Refining a nanobody against a uracil-DNA glycosylase-like protein

The target is a uracil-DNA glycosylase-like domain-containing protein.

Target sequence: MARPRLIRLLEEVRACRLCEDVLPLGPRPVIRAARSARILIIGQAPGTRVHATGIPWNDPSGDRLREWLAMDAETFYDERRIAIMPMGLCYPGRGRSGDLPPRPECAPTWHERVRAELPALRLTLLIGQYAQRYYLAPSGAWRGSLTENVRHYAAVLPGYFPLPHPSPRNRLWLRQRPWFEAEVVPALREAVREALSAAPSA

Starting nanobody, numbered sequentially along the chain: QVQLQESGGGLVQPGGSLRLSCAASGFTLSKYHMSWVRQAPGEGREWVSSIDPSRGRTYYADSVKGRFTIARDNVKNTLYLLMDSLKSDDTAVYYCARIRFGGIFASWGQGTQVTVSS

Structure prediction before any mutation:
């Protein structure tokens, strides 16, 4: 008896050991998806707390992200509505001043295959420069920096929404750019509301 | 079937004004994210302005902010771009586009030429 294609694919993803030799805590892919998902959240990679629990965004960055989205945990973790797939599915390790970049092999291995099984997507959040470069550069929508992408979010609506990382470590960026909370966050909340709405029928 | 028909372009002097129209048929314009996009000769397409479904929030590229206004008439099912203080850099073919959720541009029309020349 054949199981749904997405379920089988997620089992493949979760069994991935491609980066085993370089991952300091070993492979533990973190991903959540169902075919009905309307929103896909693409962040950088799991941190140590996410690695330990297997629960994506279960950390202070996740708290800020849910605040920006005006979204409670029940909705955020409902995979029937919200899919979560980082650029790197495994904790990449720690560098001098923070976590290492996502493994560059990861998204090319899995992202297109997973997205092909998510026909209901209406909005993809691109959190941080790695997600934004990966998704926006091939079409020419990359504007040279994360700040420029976020400032010009309207150019890629409703398909994508570029965001800065919600980490507490990103406090200076946010303080220097009051337009983000004043102008971008309200637009983000509207895009989320539209993506999760029942309409349009077509 | 979905159709978009742009009109109102023309030749205008710098500092002049034009109003572009986009007549929509086959769908209700106010239920979709609608955009104006332009393409100058030898260049890629450049996003100009958008209006959200329902509440009608408007957005503008920095290059046109304060000079251009997007509007819609839900009775006539028509999208407008009011262009003031035109510059030579605004010379392009202007397209009206309906944007589908999760995708790039799903449909647009033939475009209307705007030429700003002294």

Every binding outcome here is computed from predicted structures, and neither is measured.

Mutant 1. The binder's arginine 57 changes to tryptophan, and glycine 103 to asparagine. Arg57, in the CDR2 binding loop, rests against the target's Ala187, while Gly103 in CDR3 only grazes target Gly159. The mutant ranks far lower than the starting design, which is kept. It has no reliable predicted placement on the target, so its contacts are unknown. A rigid ring may fit poorly where flexible arginine lay, or CDR3 may need the backbone freedom of glycine.

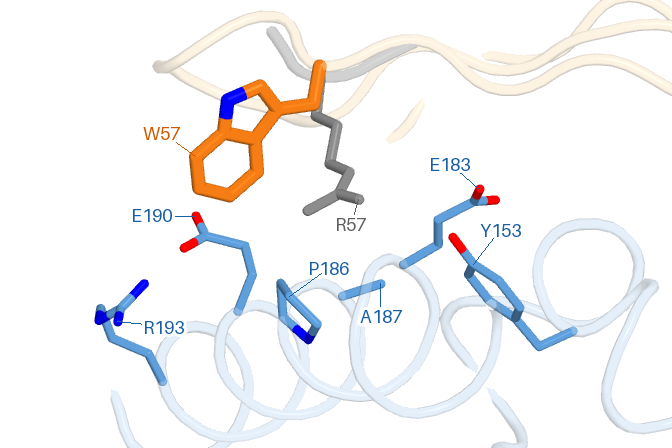
Arginine 57 to tryptophan is overlaid on the earlier pose near target Ala187 and Glu190, with the old side chain gray, the new one orange and target residues blue. Each close-up shows one of several predicted models, with close polar atoms joined by dashes; the description keeps to bonds found in a majority of the models.

Mutant 2. In CDR3, phenylalanine 101 changes to leucine and isoleucine 104 to valine. Phe101 lies against the target's Arg122, Pro158 and Glu194, whereas Ile104 has no consistent partner. Predicted affinity is much lower, and both changes are dropped. No dependable binding pose emerges. Both new residues are still hydrophobic but smaller, and leucine may be unable to span the surface that the ring covered.

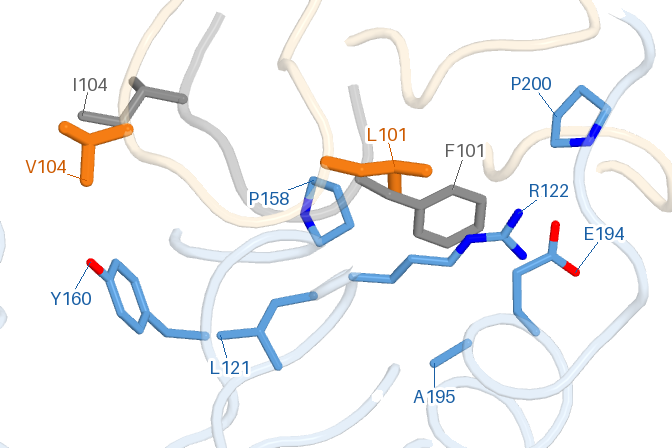
Phenylalanine 101 to leucine and isoleucine 104 to valine are shown with target Arg122, Pro158 and Glu194.

Mutant 3. Two CDR2 positions change, proline 53 to alanine and arginine 57 to phenylalanine. The original residues touch helical positions on the target, Glu194 and Ala187 respectively. This pair scores far below the starting design. Its position on the target is uncertain. Proline restricts the backbone, so alanine may loosen the loop, and an aromatic ring at 57 may again be a poor substitute for arginine.

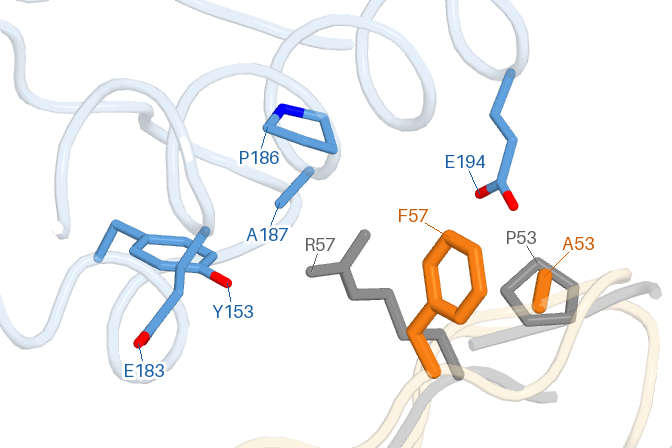
Arginine 57 to phenylalanine and proline 53 to alanine appear beside target Ala187 and Glu194.

Mutant 4. Also in CDR2, aspartate 52 changes to isoleucine and tyrosine 59 to glutamine. Asp52 just brushes target Glu190, while Tyr59 nestles against target Tyr153, Ala154 and Leu157. The combination is predicted to diminish binding greatly and is set aside. New contacts cannot be assigned with confidence. One plausible cost is that small, polar glutamine cannot cover this hydrophobic patch as a tyrosine ring does.

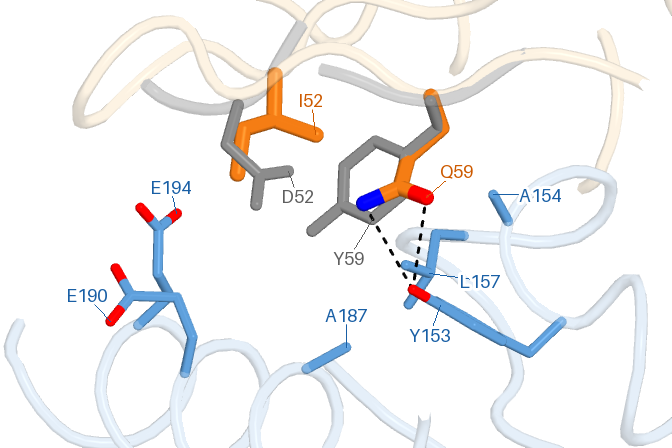
Tyrosine 59 to glutamine and aspartate 52 to isoleucine are drawn with target Tyr153, Ala154, Leu157 and Glu190.

Mutant 5. The CDR2 changes here are arginine 57 to valine and tyrosine 59 to lysine. Arg57 meets target Ala187, and Tyr59 covers target Tyr153, Ala154 and Leu157. The starting design stays, as the mutant ranks far lower. The prediction settles on no clear pose. Lysine would bring a charge to a largely nonpolar patch, and valine has little of arginine's reach, so either could be responsible.

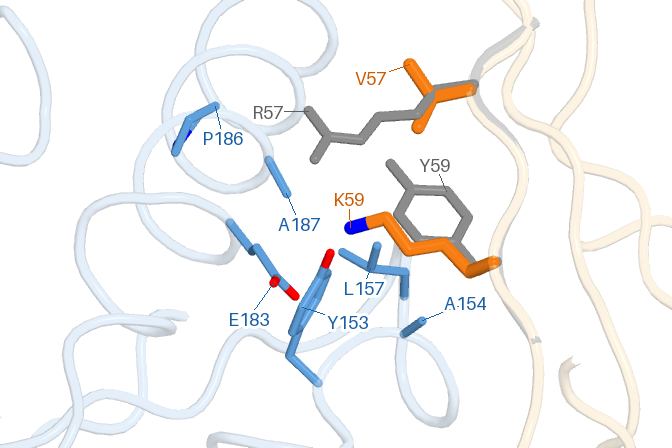
Tyrosine 59 to lysine and arginine 57 to valine are superimposed on the earlier pose near target Tyr153, Leu157 and Ala187.

Mutant 6. In CDR3, isoleucine 99 changes to leucine and phenylalanine 101 to leucine. Both original side chains press on target Pro158, with Phe101 also reaching Arg122 and Glu194. The result scores well below the starting design and is discarded. Without a trustworthy pose, the explanation is tentative: shape may matter around Pro158, since both replacements keep the hydrophobic character.

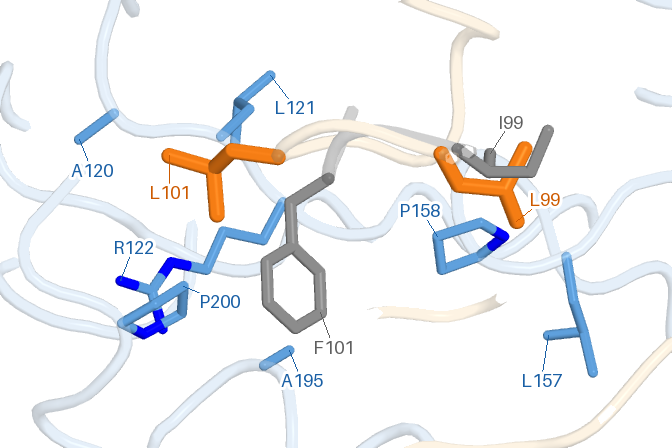
Phenylalanine 101 to leucine and isoleucine 99 to leucine are placed on the earlier pose by target Arg122 and Pro158.

Mutant 7. Histidine 33 changes to glutamine in CDR1, and phenylalanine 101 to tryptophan in CDR3. His33 sits against target Leu157 and Pro158, and Phe101 against target Arg122, Pro158 and Glu194. Predicted affinity is far lower, so neither change carries forward. The modelled complex is too uncertain to interpret. Glutamine gives up a flat ring facing two nonpolar residues, while tryptophan might crowd the space at 101.

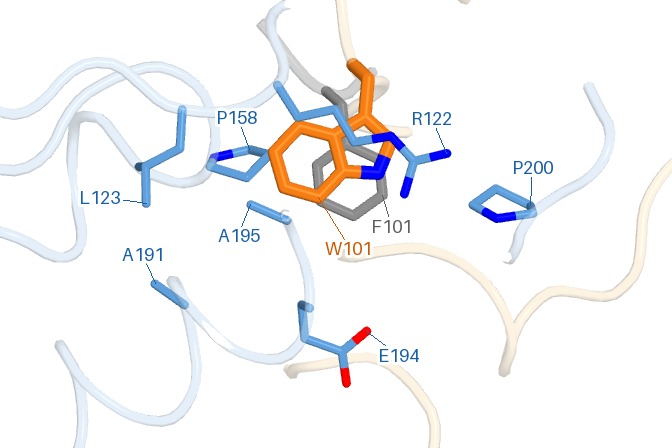
Phenylalanine 101 to tryptophan is overlaid on the earlier pose among target Arg122, Pro158 and Glu194.

Mutant 8. Within CDR2, serine 54 changes to isoleucine and arginine 57 to methionine. Ser54 makes glancing contact with target Glu194, and Arg57 leans on target Ala187. The mutant ranks much lower than the starting design. It finds no convincing placement. Both changes put hydrophobic side chains beside a glutamate-bearing helix, which may prefer polar or positive neighbours.

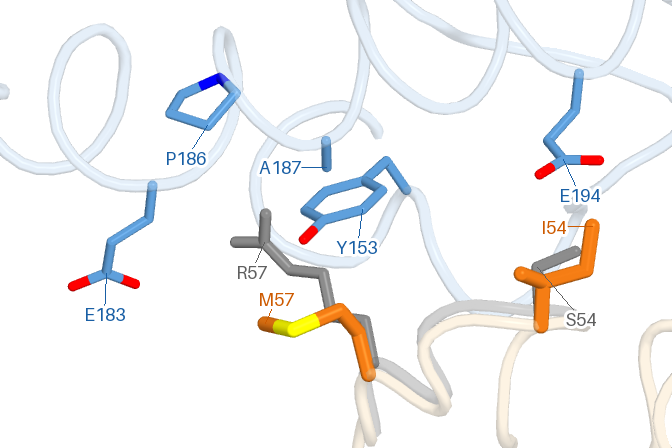
Arginine 57 to methionine and serine 54 to isoleucine are mapped onto the earlier pose beside target Ala187 and Glu194.

Mutant 9. Aspartate 52 changes to serine in CDR2, and isoleucine 104 to arginine in CDR3. Asp52 lightly touches target Glu190, and Ile104 makes no lasting contact. The pair is predicted to boost binding, making this the best design so far. Ser52 forms a hydrogen bond with target Glu194, Arg104 has no regular partner, and the binder's Phe101 loses its contact with target Pro158. Replacing a negative charge near two glutamates with a hydrogen bond donor is the likely benefit, although the two changes are not tested separately.

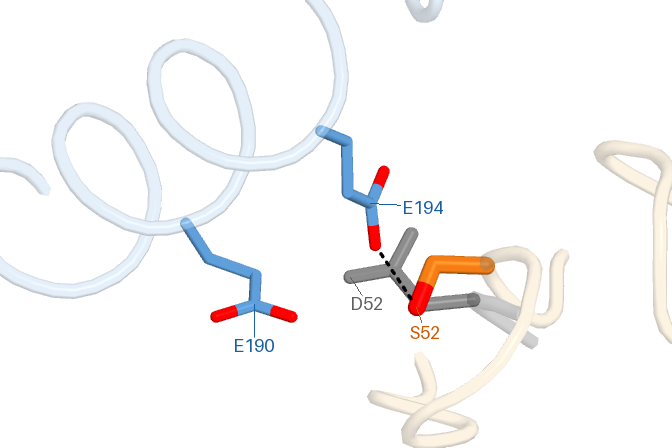
Aspartate 52 to serine is shown with target Glu190 and Glu194.

Mutant 10. With Ser52 and Arg104 in place, tyrosine 59 changes to leucine in CDR2 and phenylalanine 101 to methionine in CDR3. Tyr59 contacts target Tyr153, Ala154 and Leu157, while Phe101 now contacts target Arg122 and Ser201. This mutant scores far below the best design so far and is dropped. Its pose is unresolved. Two aromatic rings go at once, suggesting that hydrophobicity alone is insufficient at one or both sites.

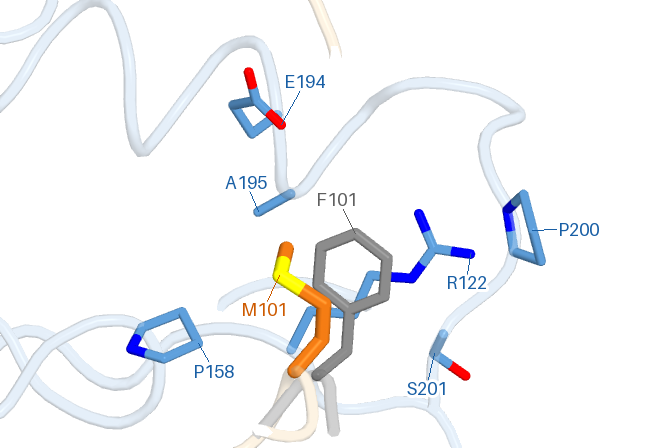
Phenylalanine 101 to methionine appears with target Arg122, Pro158 and Ser201.

Mutant 11. Histidine 33 changes to asparagine in CDR1, and isoleucine 99 to leucine in CDR3. Both original residues touch target Pro158, and His33 also touches Leu157. The changes are predicted to diminish binding sharply, so mutant 9 remains the best design so far. No reliable contacts are available. A shorter polar residue at 33 and different branching at 99 could each spoil the fit around the target's proline.

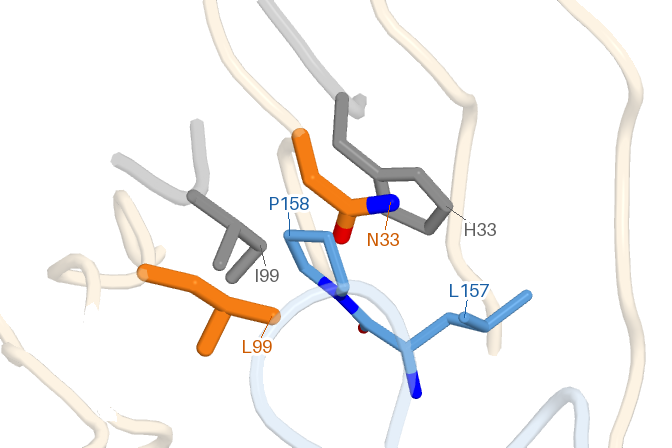
Histidine 33 to asparagine and isoleucine 99 to leucine are drawn beside target Leu157 and Pro158.

Mutant 12. Histidine 33 changes to tryptophan in CDR1, and phenylalanine 105 to glutamate in CDR3. His33 lies on target Leu157 and Pro158, while Phe105 has no persistent target contact. Predicted affinity is much higher, and this becomes the best design so far. Trp33 meets the same two residues, and Glu105 has no steady partner. Elsewhere, binder Arg104 gains a hydrogen bond to the backbone of target Pro119, while target Arg122 loses its packing with Phe101 and its backbone hydrogen bond with binder Gly102. The larger ring probably covers the nonpolar patch better, but Glu105 could contribute indirectly by shifting CDR3.

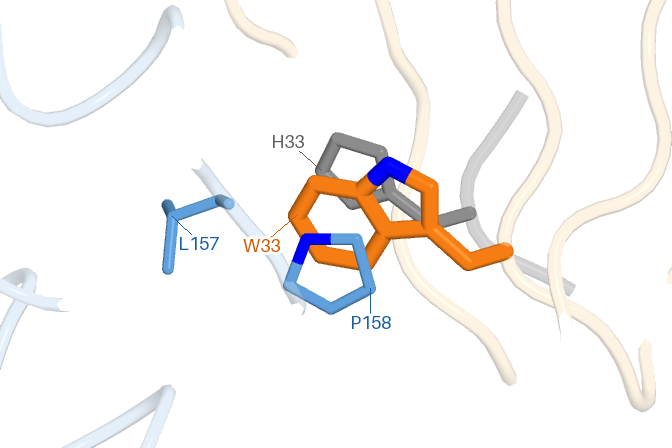
Histidine 33 to tryptophan is shown with target Leu157 and Pro158.

Mutant 13. Starting from mutant 12, tryptophan 33 changes to serine and glycine 103 to isoleucine. Trp33 covers target Leu157 and Pro158, whereas Gly103 has no stable contact. The mutant ranks far lower and is not kept. Its binding geometry is uncertain. Serine would leave much of the patch uncovered, and branched isoleucine might restrict the bend of CDR3.

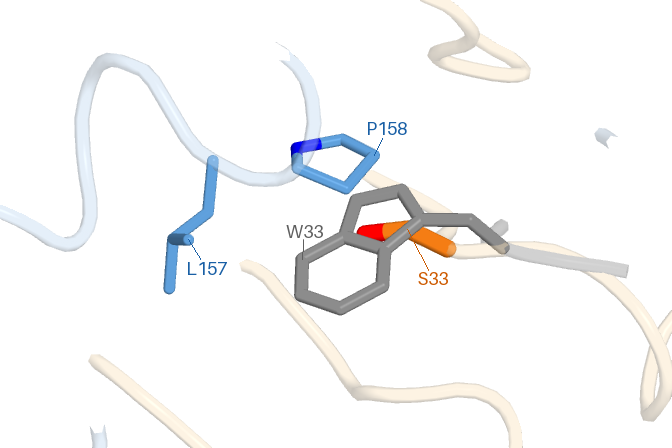
Tryptophan 33 to serine appears beside target Leu157 and Pro158.

Mutant 14. Tryptophan 33 changes to glutamine, and arginine 104 to isoleucine. Trp33 rests on target Leu157 and Pro158, and Arg104 hydrogen bonds to the target backbone at Pro119 and Leu121. The pair scores far below the best design so far, which stands. No firm pose is predicted. Isoleucine's side chain cannot donate hydrogen bonds and glutamine has no ring, so two separate anchors may be lost.

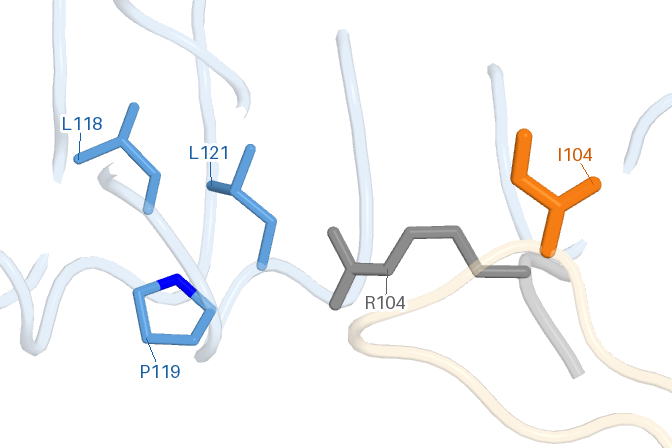
Arginine 104 to isoleucine is overlaid on the earlier pose near target Leu118, Pro119 and Leu121.

Mutant 15. Tryptophan 33 changes to asparagine in CDR1, and proline 53 to serine in CDR2. Trp33 contacts target Leu157 and Pro158, and Pro53 contacts target Glu194. Predicted affinity is far lower, and both changes are rejected. The contacts again cannot be trusted. The result fits a need for a ring at 33, though a more flexible CDR2 could also be costly.

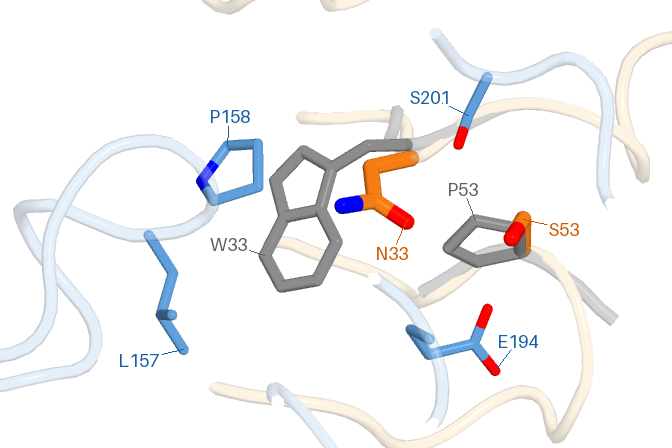
Tryptophan 33 to asparagine and proline 53 to serine are drawn with target Leu157, Pro158 and Glu194.

The best design overall is mutant 12, which ranks far higher than the start. It carries histidine 33 to tryptophan, aspartate 52 to serine, isoleucine 104 to arginine and phenylalanine 105 to glutamate, and its interface is predicted with confidence.

Final sequence: QVQLQESGGGLVQPGGSLRLSCAASGFTLSKYWMSWVRQAPGEGREWVSSISPSRGRTYYADSVKGRFTIARDNVKNTLYLLMDSLKSDDTAVYYCARIRFGGREASWGQGTQVTVSS

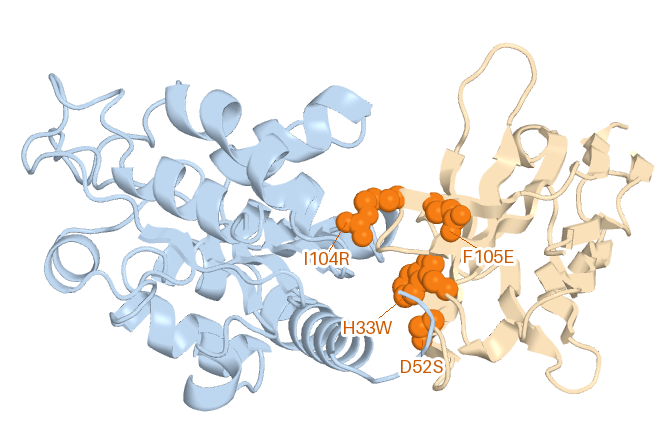
The whole final complex shows the target in pale blue and the binder in pale orange, with side chains that differ from the start as orange spheres.

The predictions favor aromatic and hydrophobic cover for the target's Tyr153 to Pro158 stretch, supplied by binder Trp33, Tyr59, Ile99 and framework Trp47. Beside it, binder Asp62 hydrogen bonds to target His152. Along the helix bearing target Glu190 and Glu194, they favor a small neutral hydrogen bond donor at binder position 52, with Pro53 and Arg57 retained. Binder Arg55, never varied, forms a salt bridge with Glu190. In CDR3, they favor keeping Phe101 and having arginine at 104 to reach the target backbone, while the backbones of Phe101 and Gly102 pair with target Ser201 and Gly159 respectively.

The predictions disfavor mutants with smaller polar residues at binder position 33, hydrophobic residues at 57, or the tested replacements for Pro53, Tyr59, Ile99, Phe101 and Gly103. Because every mutant carries two changes, each single-position preference remains an inference.